# Nanobody replacements at the surface of a DUF987 protein

The target was a DUF987 domain-containing protein from Gammaproteobacteria, possibly a single domain of the full protein.

Target sequence: MSRTLNIVTKAEATRILNATPGARRFPYCTGKYAWSGSAKDYLGRPVENAPDDVKAVYVERRQDQDGPYAKMMSITTW

Starting nanobody (VHH): QVQLVESGGGLVQAGGSLRLSCGASGTISSFSIMGWYRQASGKQRELVASIFSNGNTEYADSVKGRFTISRDNAKNTVYLQMNSLKPEDTAVYYCKALLVEDFGSSHYWGQGTQVTVSS

Folding the sequences together gives this model.
Amino acid sequence: MSRTLNIVTKAEATRILNATPGARRFPYCTGKYAWSGSAKDYLGRPVENAPDDVKAVYVERRQDQDGPYAKMMSITTW
Amino acid sequence: QVQLVESGGGLVQAGGSLRLSCGASGTISSFSIMGWYRQASGKQRELVASIFSNGNTEYADSVKGRFTISRDNAKNTVYLQMNSLKPEDTAVYYCKALLVEDFGSSHYWGQGTQVTVSS
């Protein structure tokens, strides 16, 4: 089954991780997203068709040769 | 489209060994994590062993020292060597894989292979 999730803060994702047996952090995807200076720019945005095992999605800043980007991360039961 | 195909299950006496294999069909680059779950009759499915693409492994406490997971990343194949088998290892064993793609993640399950350990 799948559902729509709204992107949450890393802090909320951590709370979900700690509250969910079997949950772990994974990359949600390999894609890179725009970094506009804050993870807050992503809060509340929908993630459509997330598998039921995905309990939360959050964003963190990463850096590569082309500069900063937003990385989508998940809290996913394994 | 990806399919996981298990093989190697069967009937074995306690103290014996089996080697399970799970191969991925289709064209994919690699899985982020592969693993084995098992489900005994009337019980919930439980994680037995996991292997990450970087080679790190994890095991359920009940199988540590007896089971070894390994993988061939070039073939997207995972193996479970099961030694010193006990009747409580009797279950249907399922292969699982997580594929992380450009814009999403997918989970794949095998159909399962029966392992029966007799006393």
């Amino acid at each position: 089954m799948s559902r729509t999730l709204n992107i949450v803060t890393k802090a909320e994702a951590t709370r979900i991780l700690n509250a969910t047996p079997g949950a772990r952090r994974f990359p949600y995807c390999t894609g890179k997203y725009a970094w506009s200076g804050s993870a807050k720019d992503y809060l509340g945005r929908p993630v459509e068709n997330a598998p039921d095992d995905v309990k939360a999605v959050y964003v963190e800043r990463r850096q590569d040769q082309d500069g900063p980007y937003a990385k989508m991360m998940s809290i996913t039961t394994w | 489209q990806v399919q996981l195909v298990e093989s190697g299950g069967g009937l074995v006496q306690a103290g014996g060994s089996l080697r399970l294999s799970c191969g991925a069909s289709g064209t994919i680059s690699s899985f982020s994590i592969m693993g084995w779950y098992r489900q005994a009759s009337g019980k919930q499915r439980e994680l037995v062993a996991s292997i990450f693409s970087n080679g790190n492994t994890e095991y359920a406490d009940s199988v540590k020292g007896r089971f070894t997971i390994s993988r061939d990343n070039a073939k997207n194949t995972v193996y479970l060597q099961m030694n010193s088998l006990k009747p409580e290892d009797t279950a249907v064993y399922y292969c699982k894989a997580l594929l992380v793609e450009d814009f999403g993640s997918s989970h794949y399950w095998g159909q399962g292979t029966q392992v029966t350990v007799s006393s």

The site comprised the target's strand residues Arg24, Phe26, Pro27, Thr76 and Thr77, and its loop residues Tyr28 to Gly31, Asn49, Pro51, Asp53, Val54 and Trp78. Numbering runs sequentially along each chain, without an antibody scheme. All structures and binding effects here were predicted; none were measured. Each step made replacements in the nanobody and was compared with the working design, the best up to that point.

## Around the target's Phe26 and Arg24

Step 1, Leu98Ser in CDR3, moved predicted binding in neither direction. Leucine had packed against the target's Phe26, whereas serine touched and hydrogen-bonded to its Trp78. The binder's Tyr37 and Ser50 lost their own bonds to Trp78, so gains and losses may have cancelled. Leucine stayed.

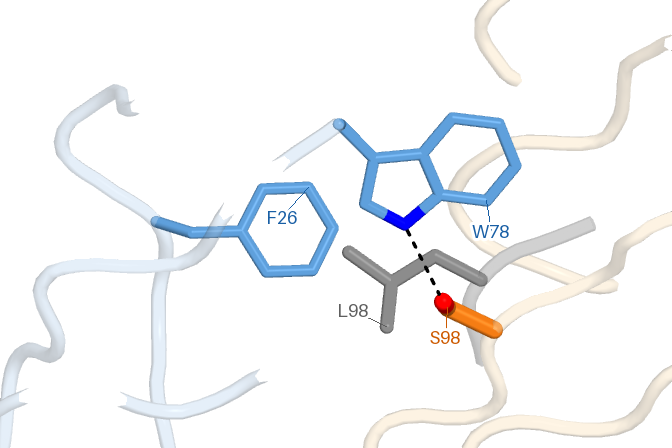
Leu98Ser beside the target's Phe26 and Trp78, with the old side chain gray, the new one orange and target residues blue. In every panel, a dashed line is a polar contact in that particular model; the text goes by what most predictions agree on, which may be fewer bonds.

With step 2, Glu58Asp in CDR2 plus Phe103Met and Gly104Asn in CDR3, predicted binding came out weaker, and the set was dropped. No reliable pose emerged. Glu58 had formed a salt bridge with the target's Arg24, which a shorter aspartate might struggle to reach, while the other two had only grazed the loop around its Tyr28. Their effects could not be separated.

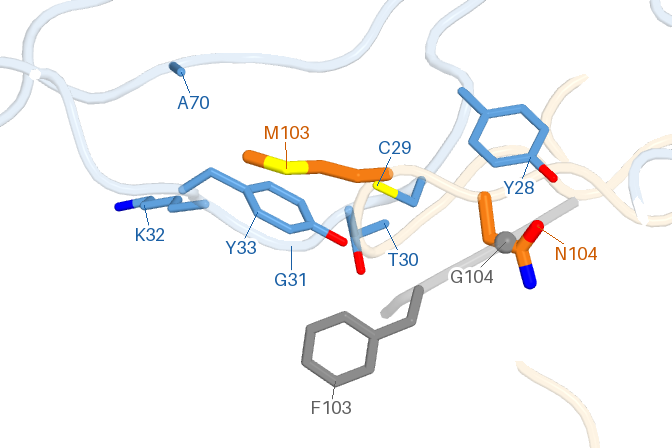
Phe103Met and Gly104Asn, laid onto the earlier pose, near the target's Tyr28 to Tyr33.

Following step 3, Phe52Met in CDR2, predicted binding was essentially unaltered. Phenylalanine had only brushed the target's Arg24, and methionine made no lasting contact. Some hydrogen bonds elsewhere lapsed, but the ring itself had apparently contributed little. Methionine was not adopted.

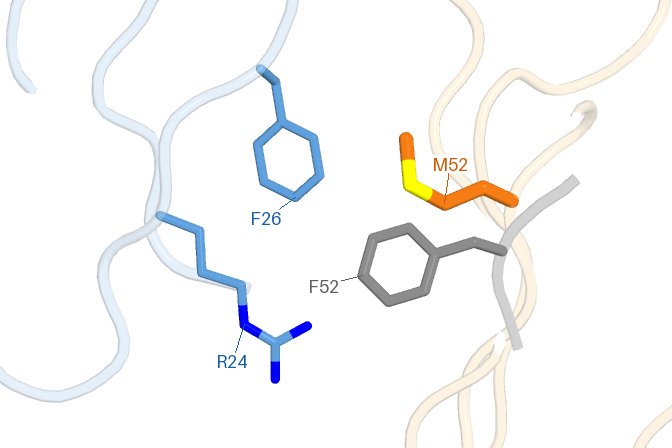
Phe52Met near the target's Arg24 and Phe26.

Step 4, Ile33Phe in CDR1, sent predicted binding sharply downward and was discarded. Isoleucine had rested against the target's Phe26 and Trp78; with phenylalanine, the complex could not be modelled confidently. The space beside those rings may not have admitted another.

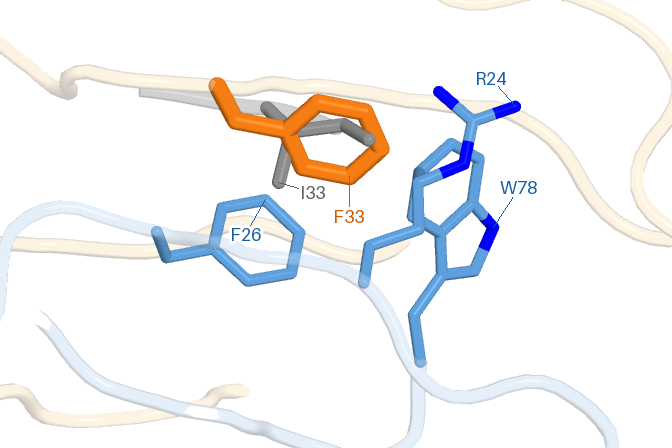
Ile33Phe beside the target's Arg24, Phe26 and Trp78.

With step 5, Leu98Lys, predicted binding came out about equal, and leucine again stayed. Lysine packed against the target's Phe26 and Trp78, its hydrocarbon stem plausibly standing in for leucine, although backbone bonds from binder positions 101 and 102 to the target's Thr30 and Gly31 were lost.

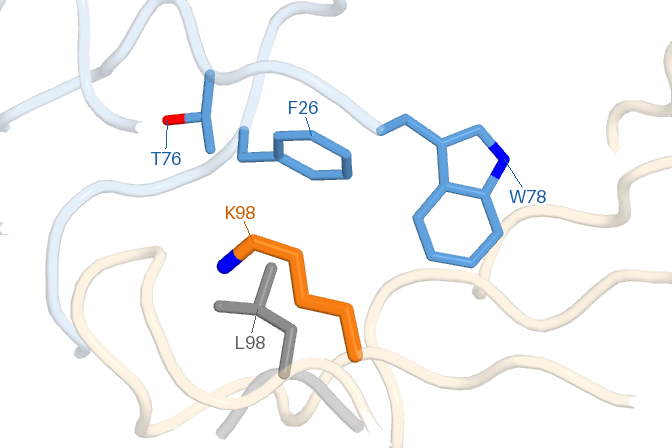
Leu98Lys among the target's Phe26, Thr76 and Trp78.

## CDR3 along the target's loops

Following step 6, Asp102Phe, predicted binding was enhanced, and the variant became the working design. Aspartate's side-chain hydrogen bond to the target's Thr30 disappeared, but the backbone bonds to Thr30 and Gly31 survived and the new ring lay against Gly31. The binder's His107 also gained contact with the target's Pro51. Glycine leaves its backbone exposed, which may have suited a flat ring better than a charge.

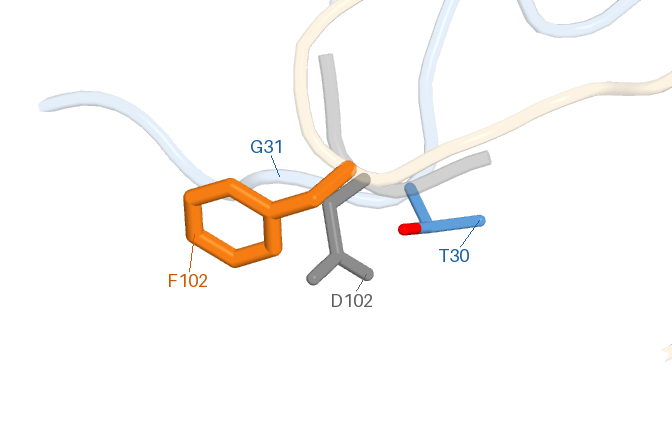
Asp102Phe at the target's Thr30 and Gly31.

Step 7, Ser105Ala, pushed predicted binding far downward, so serine stayed. Alanine preserved the packing and backbone pairing with the target's Tyr28, but lacked the hydroxyl that had also bonded to that residue's backbone. Losing this polar partner was a possible cause.

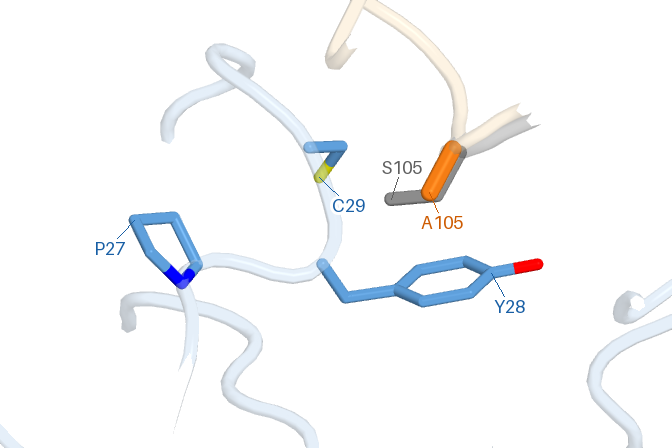
Ser105Ala beside the target's Pro27, Tyr28 and Cys29.

With step 8, Glu101Ser, Gly104Arg and His107Gln, predicted binding came out stronger, and all three entered the working design. Ser101 kept the backbone pairing with the target's Thr30. Where glycine had scarcely touched, Arg104 packed against the target's Tyr28 and Pro51 and bonded to its Asn49 backbone. Gln107 retained the hydrogen bond to the target's Asp53 and added one to its Thr77 backbone.

No replacement could be credited alone. The gain came despite losing the salt bridge from the binder's Lys96 to the target's Asp53, and Ser105's side-chain bond, which cast doubt on that bond as the whole explanation for step 7.

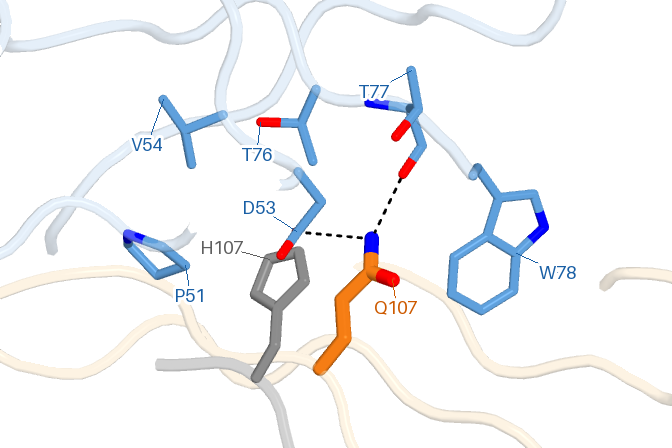
His107Gln among the target's Pro51, Asp53, Thr77 and Trp78.

Following step 9, Arg104Tyr, predicted binding was greatly reduced, and arginine was retained. Tyrosine still packed against the target's Tyr28 but missed Pro51 and the Asn49 backbone. Arginine's flexible reach and hydrogen-bond donors probably offered something a rigid ring could not.

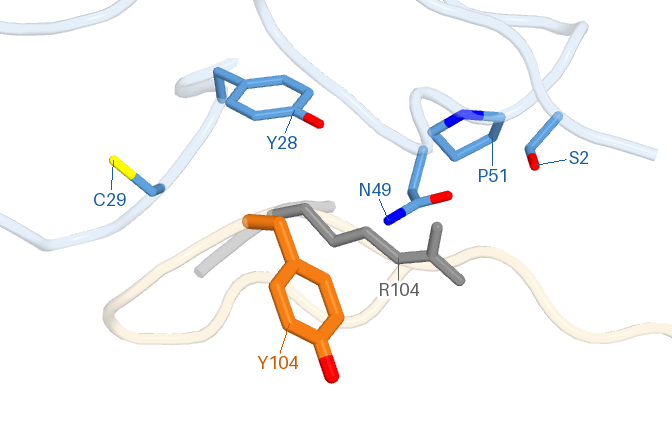
Arg104Tyr near the target's Tyr28, Asn49 and Pro51.

## The target's Trp78 and Tyr28

Step 10, Ser50Gly in CDR2, drove predicted binding steeply downward and was rejected. Serine had hydrogen-bonded to the target's Trp78, and glycine gave no dependable pose. That bond had lapsed harmlessly in steps 1 and 3, so an empty space or a looser backbone may also have mattered.

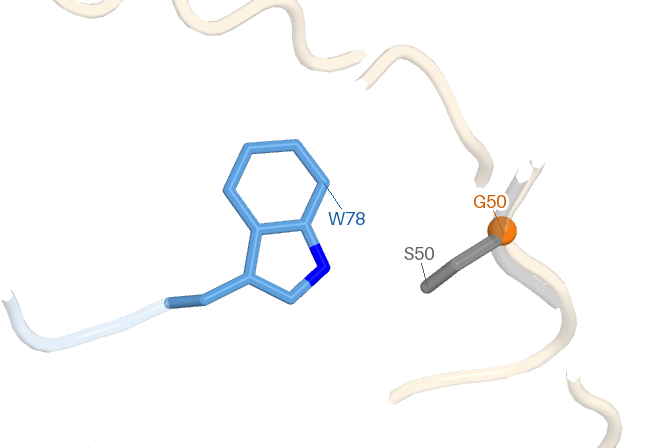
Ser50Gly, laid onto the earlier pose, beside the target's Trp78.

With step 11, Ile33Met, predicted binding came out much weaker, and isoleucine stayed. No convincing pose replaced its packing against the target's Phe26 and Trp78. Methionine is also hydrophobic, which suggested that isoleucine's compact, branched shape mattered.

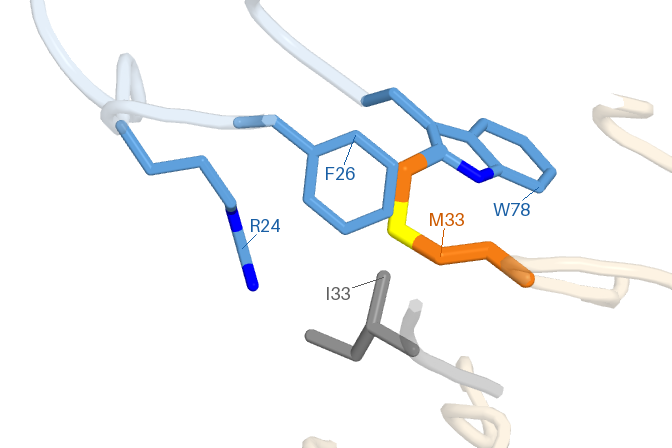
Ile33Met beside the target's Arg24, Phe26 and Trp78.

Following step 12, Ser105Asp, predicted binding was markedly reduced, and the replacement was dropped. Aspartate kept serine's packing and backbone pairing with the target's Tyr28, and the binder's Val100 even gained contact with the target's Thr30. The contacts did not explain the loss, though a charge so near the target's backbone may have been costly.

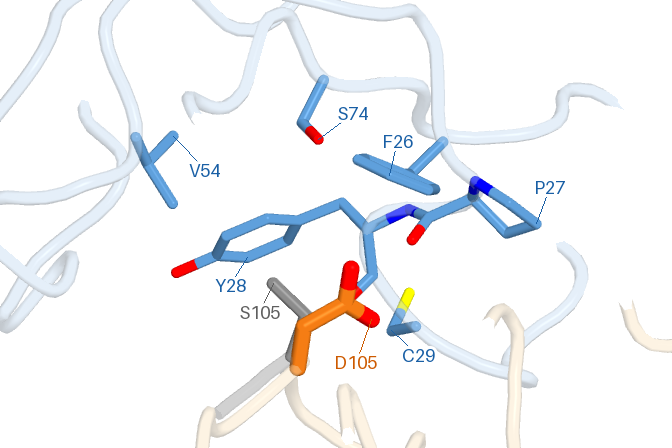
Ser105Asp near the target's Phe26 to Cys29, Val54 and Ser74.

Step 13, Ile33Tyr, moved predicted binding downward and was not kept. The nanobody took a different pose, with tyrosine against the target's Pro68 instead of Phe26 and Trp78. This again suggested that a ring fitted poorly in isoleucine's place.

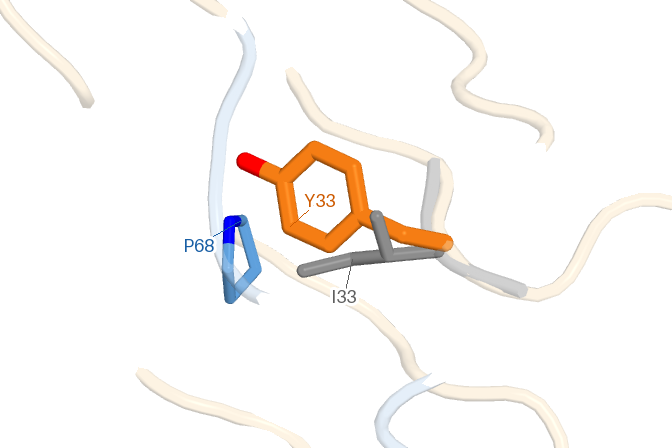
Ile33Tyr near the target's Pro68, with the old binder laid onto the new pose.

With step 14, Leu98Tyr, Arg104Tyr and Gln107Arg, predicted binding came out far weaker, and none was adopted. No trustworthy pose remained. The original residues had engaged the target's Phe26 and Trp78, Tyr28 and Asn49, and Asp53 and Thr77, respectively. Arg104Tyr had already been damaging alone, so the other two could not be judged.

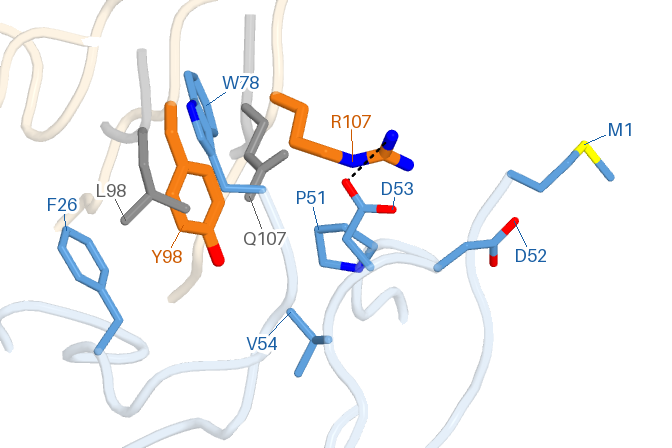
Gln107Arg and Leu98Tyr near the target's Phe26, Asp53 and Trp78.

Following step 15, Ser50Tyr, predicted binding was severely reduced, leaving serine in place. The model found no secure pose. Tyrosine carries a hydroxyl too, but on a bulky ring that probably could not fit where serine had bonded to the target's Trp78.

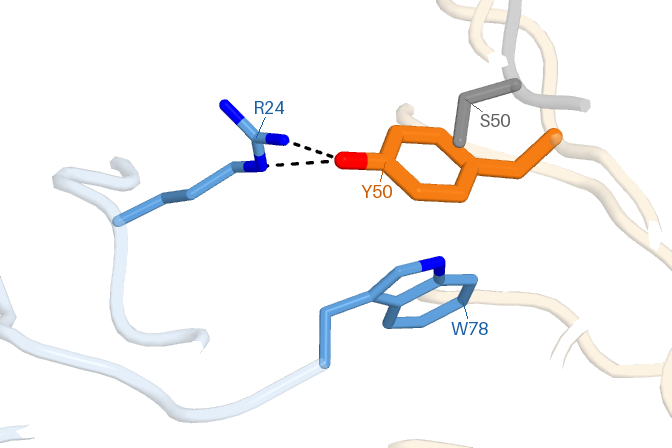
Ser50Tyr near the target's Arg24 and Trp78.

## From the target's Arg24 to Gly31

Step 16, Glu58Tyr, Val100Lys and Phe102Thr, sent predicted binding far downward and was discarded. The pose became uncertain. Together they removed the acid paired with the target's Arg24, put a charge where valine had packed near Cys29, and took the ring off Gly31. Any of these could have contributed.

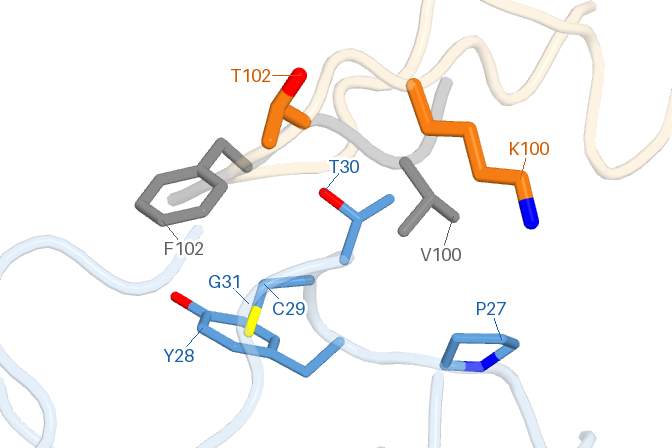
Val100Lys and Phe102Thr, laid onto the earlier pose, along the target's Pro27 to Gly31.

With step 17, Phe52Tyr, predicted binding came out stronger, and tyrosine joined the working design. Where phenylalanine had merely skimmed the target's Arg24, tyrosine hydrogen-bonded to it and packed against Phe26. The binder's Gln107 gained contact with the target's Trp78, while Arg104 left Pro51. The added hydroxyl probably anchored a ring that, like methionine, had offered arginine no polar partner.

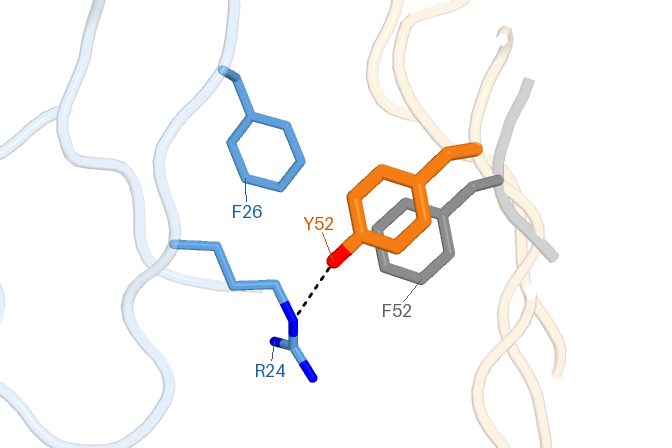
Phe52Tyr beside the target's Arg24 and Phe26.

Following step 18, Ile33Lys, Ser101Asn and Arg104Gln, predicted binding was greatly reduced, and the set was rejected. No credible pose was obtained. Lysine put a charge where isoleucine had met the target's Phe26 and Trp78, glutamine shortened the reach toward its Asn49, and asparagine altered a residue bonded through its backbone to Thr30. Earlier results made position 33 a suspect, but it was not isolated.

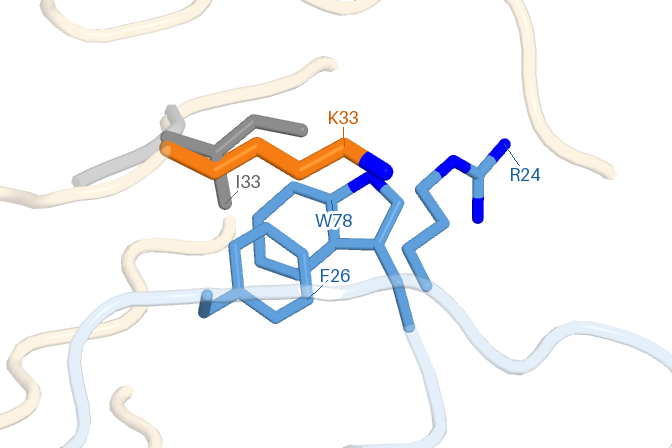
Ile33Lys, laid onto the earlier pose, near the target's Arg24, Phe26 and Trp78.

## The interface as a whole

The best design came from step 17 and carried Phe52Tyr, Glu101Ser, Asp102Phe, Gly104Arg and His107Gln. It was predicted to bind far better than the starting nanobody, with a confidently modelled interface.

Final nanobody: QVQLVESGGGLVQAGGSLRLSCGASGTISSFSIMGWYRQASGKQRELVASIYSNGNTEYADSVKGRFTISRDNAKNTVYLQMNSLKPEDTAVYYCKALLVSFFRSSQYWGQGTQVTVSS

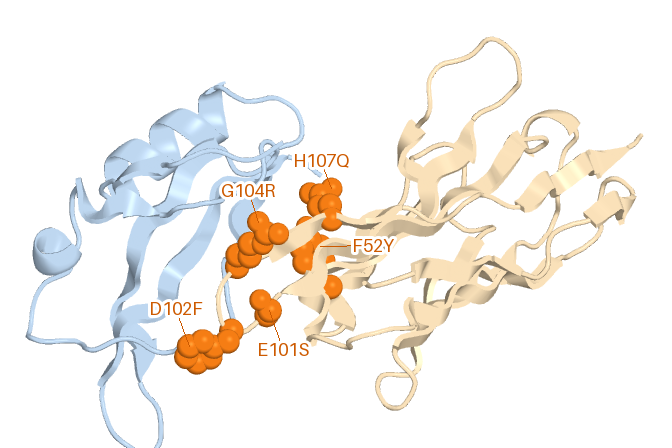
The final complex, with the target pale blue, the binder pale orange and side chains that differ from the start as orange spheres.

The predictions favored surrounding the target's Phe26 and Trp78 with branched, hydrophobic Ile33 and small, polar Ser50, supported by the framework's Tyr37 and Leu47. Binder position 98 was more forgiving, accepting leucine, serine or lysine. At the target's Arg24, they favored the hydroxyl-bearing ring of Tyr52, alongside a Glu58 salt bridge that was never tested alone.

Along the target's Tyr28 to Gly31, they favored backbone bonds from binder positions 101, 102 and 105, with a ring at 102 and serine at 105. Long, hydrogen-bond-donating Arg104 reached the target's Asn49, and neutral, polar Gln107 linked its Asp53 and Thr77, though their benefit was seen jointly with Ser101. The replacements to avoid, by these predictions, were rings or methionine at 33, glycine or tyrosine at 50, tyrosine at 104, and alanine or aspartate at 105.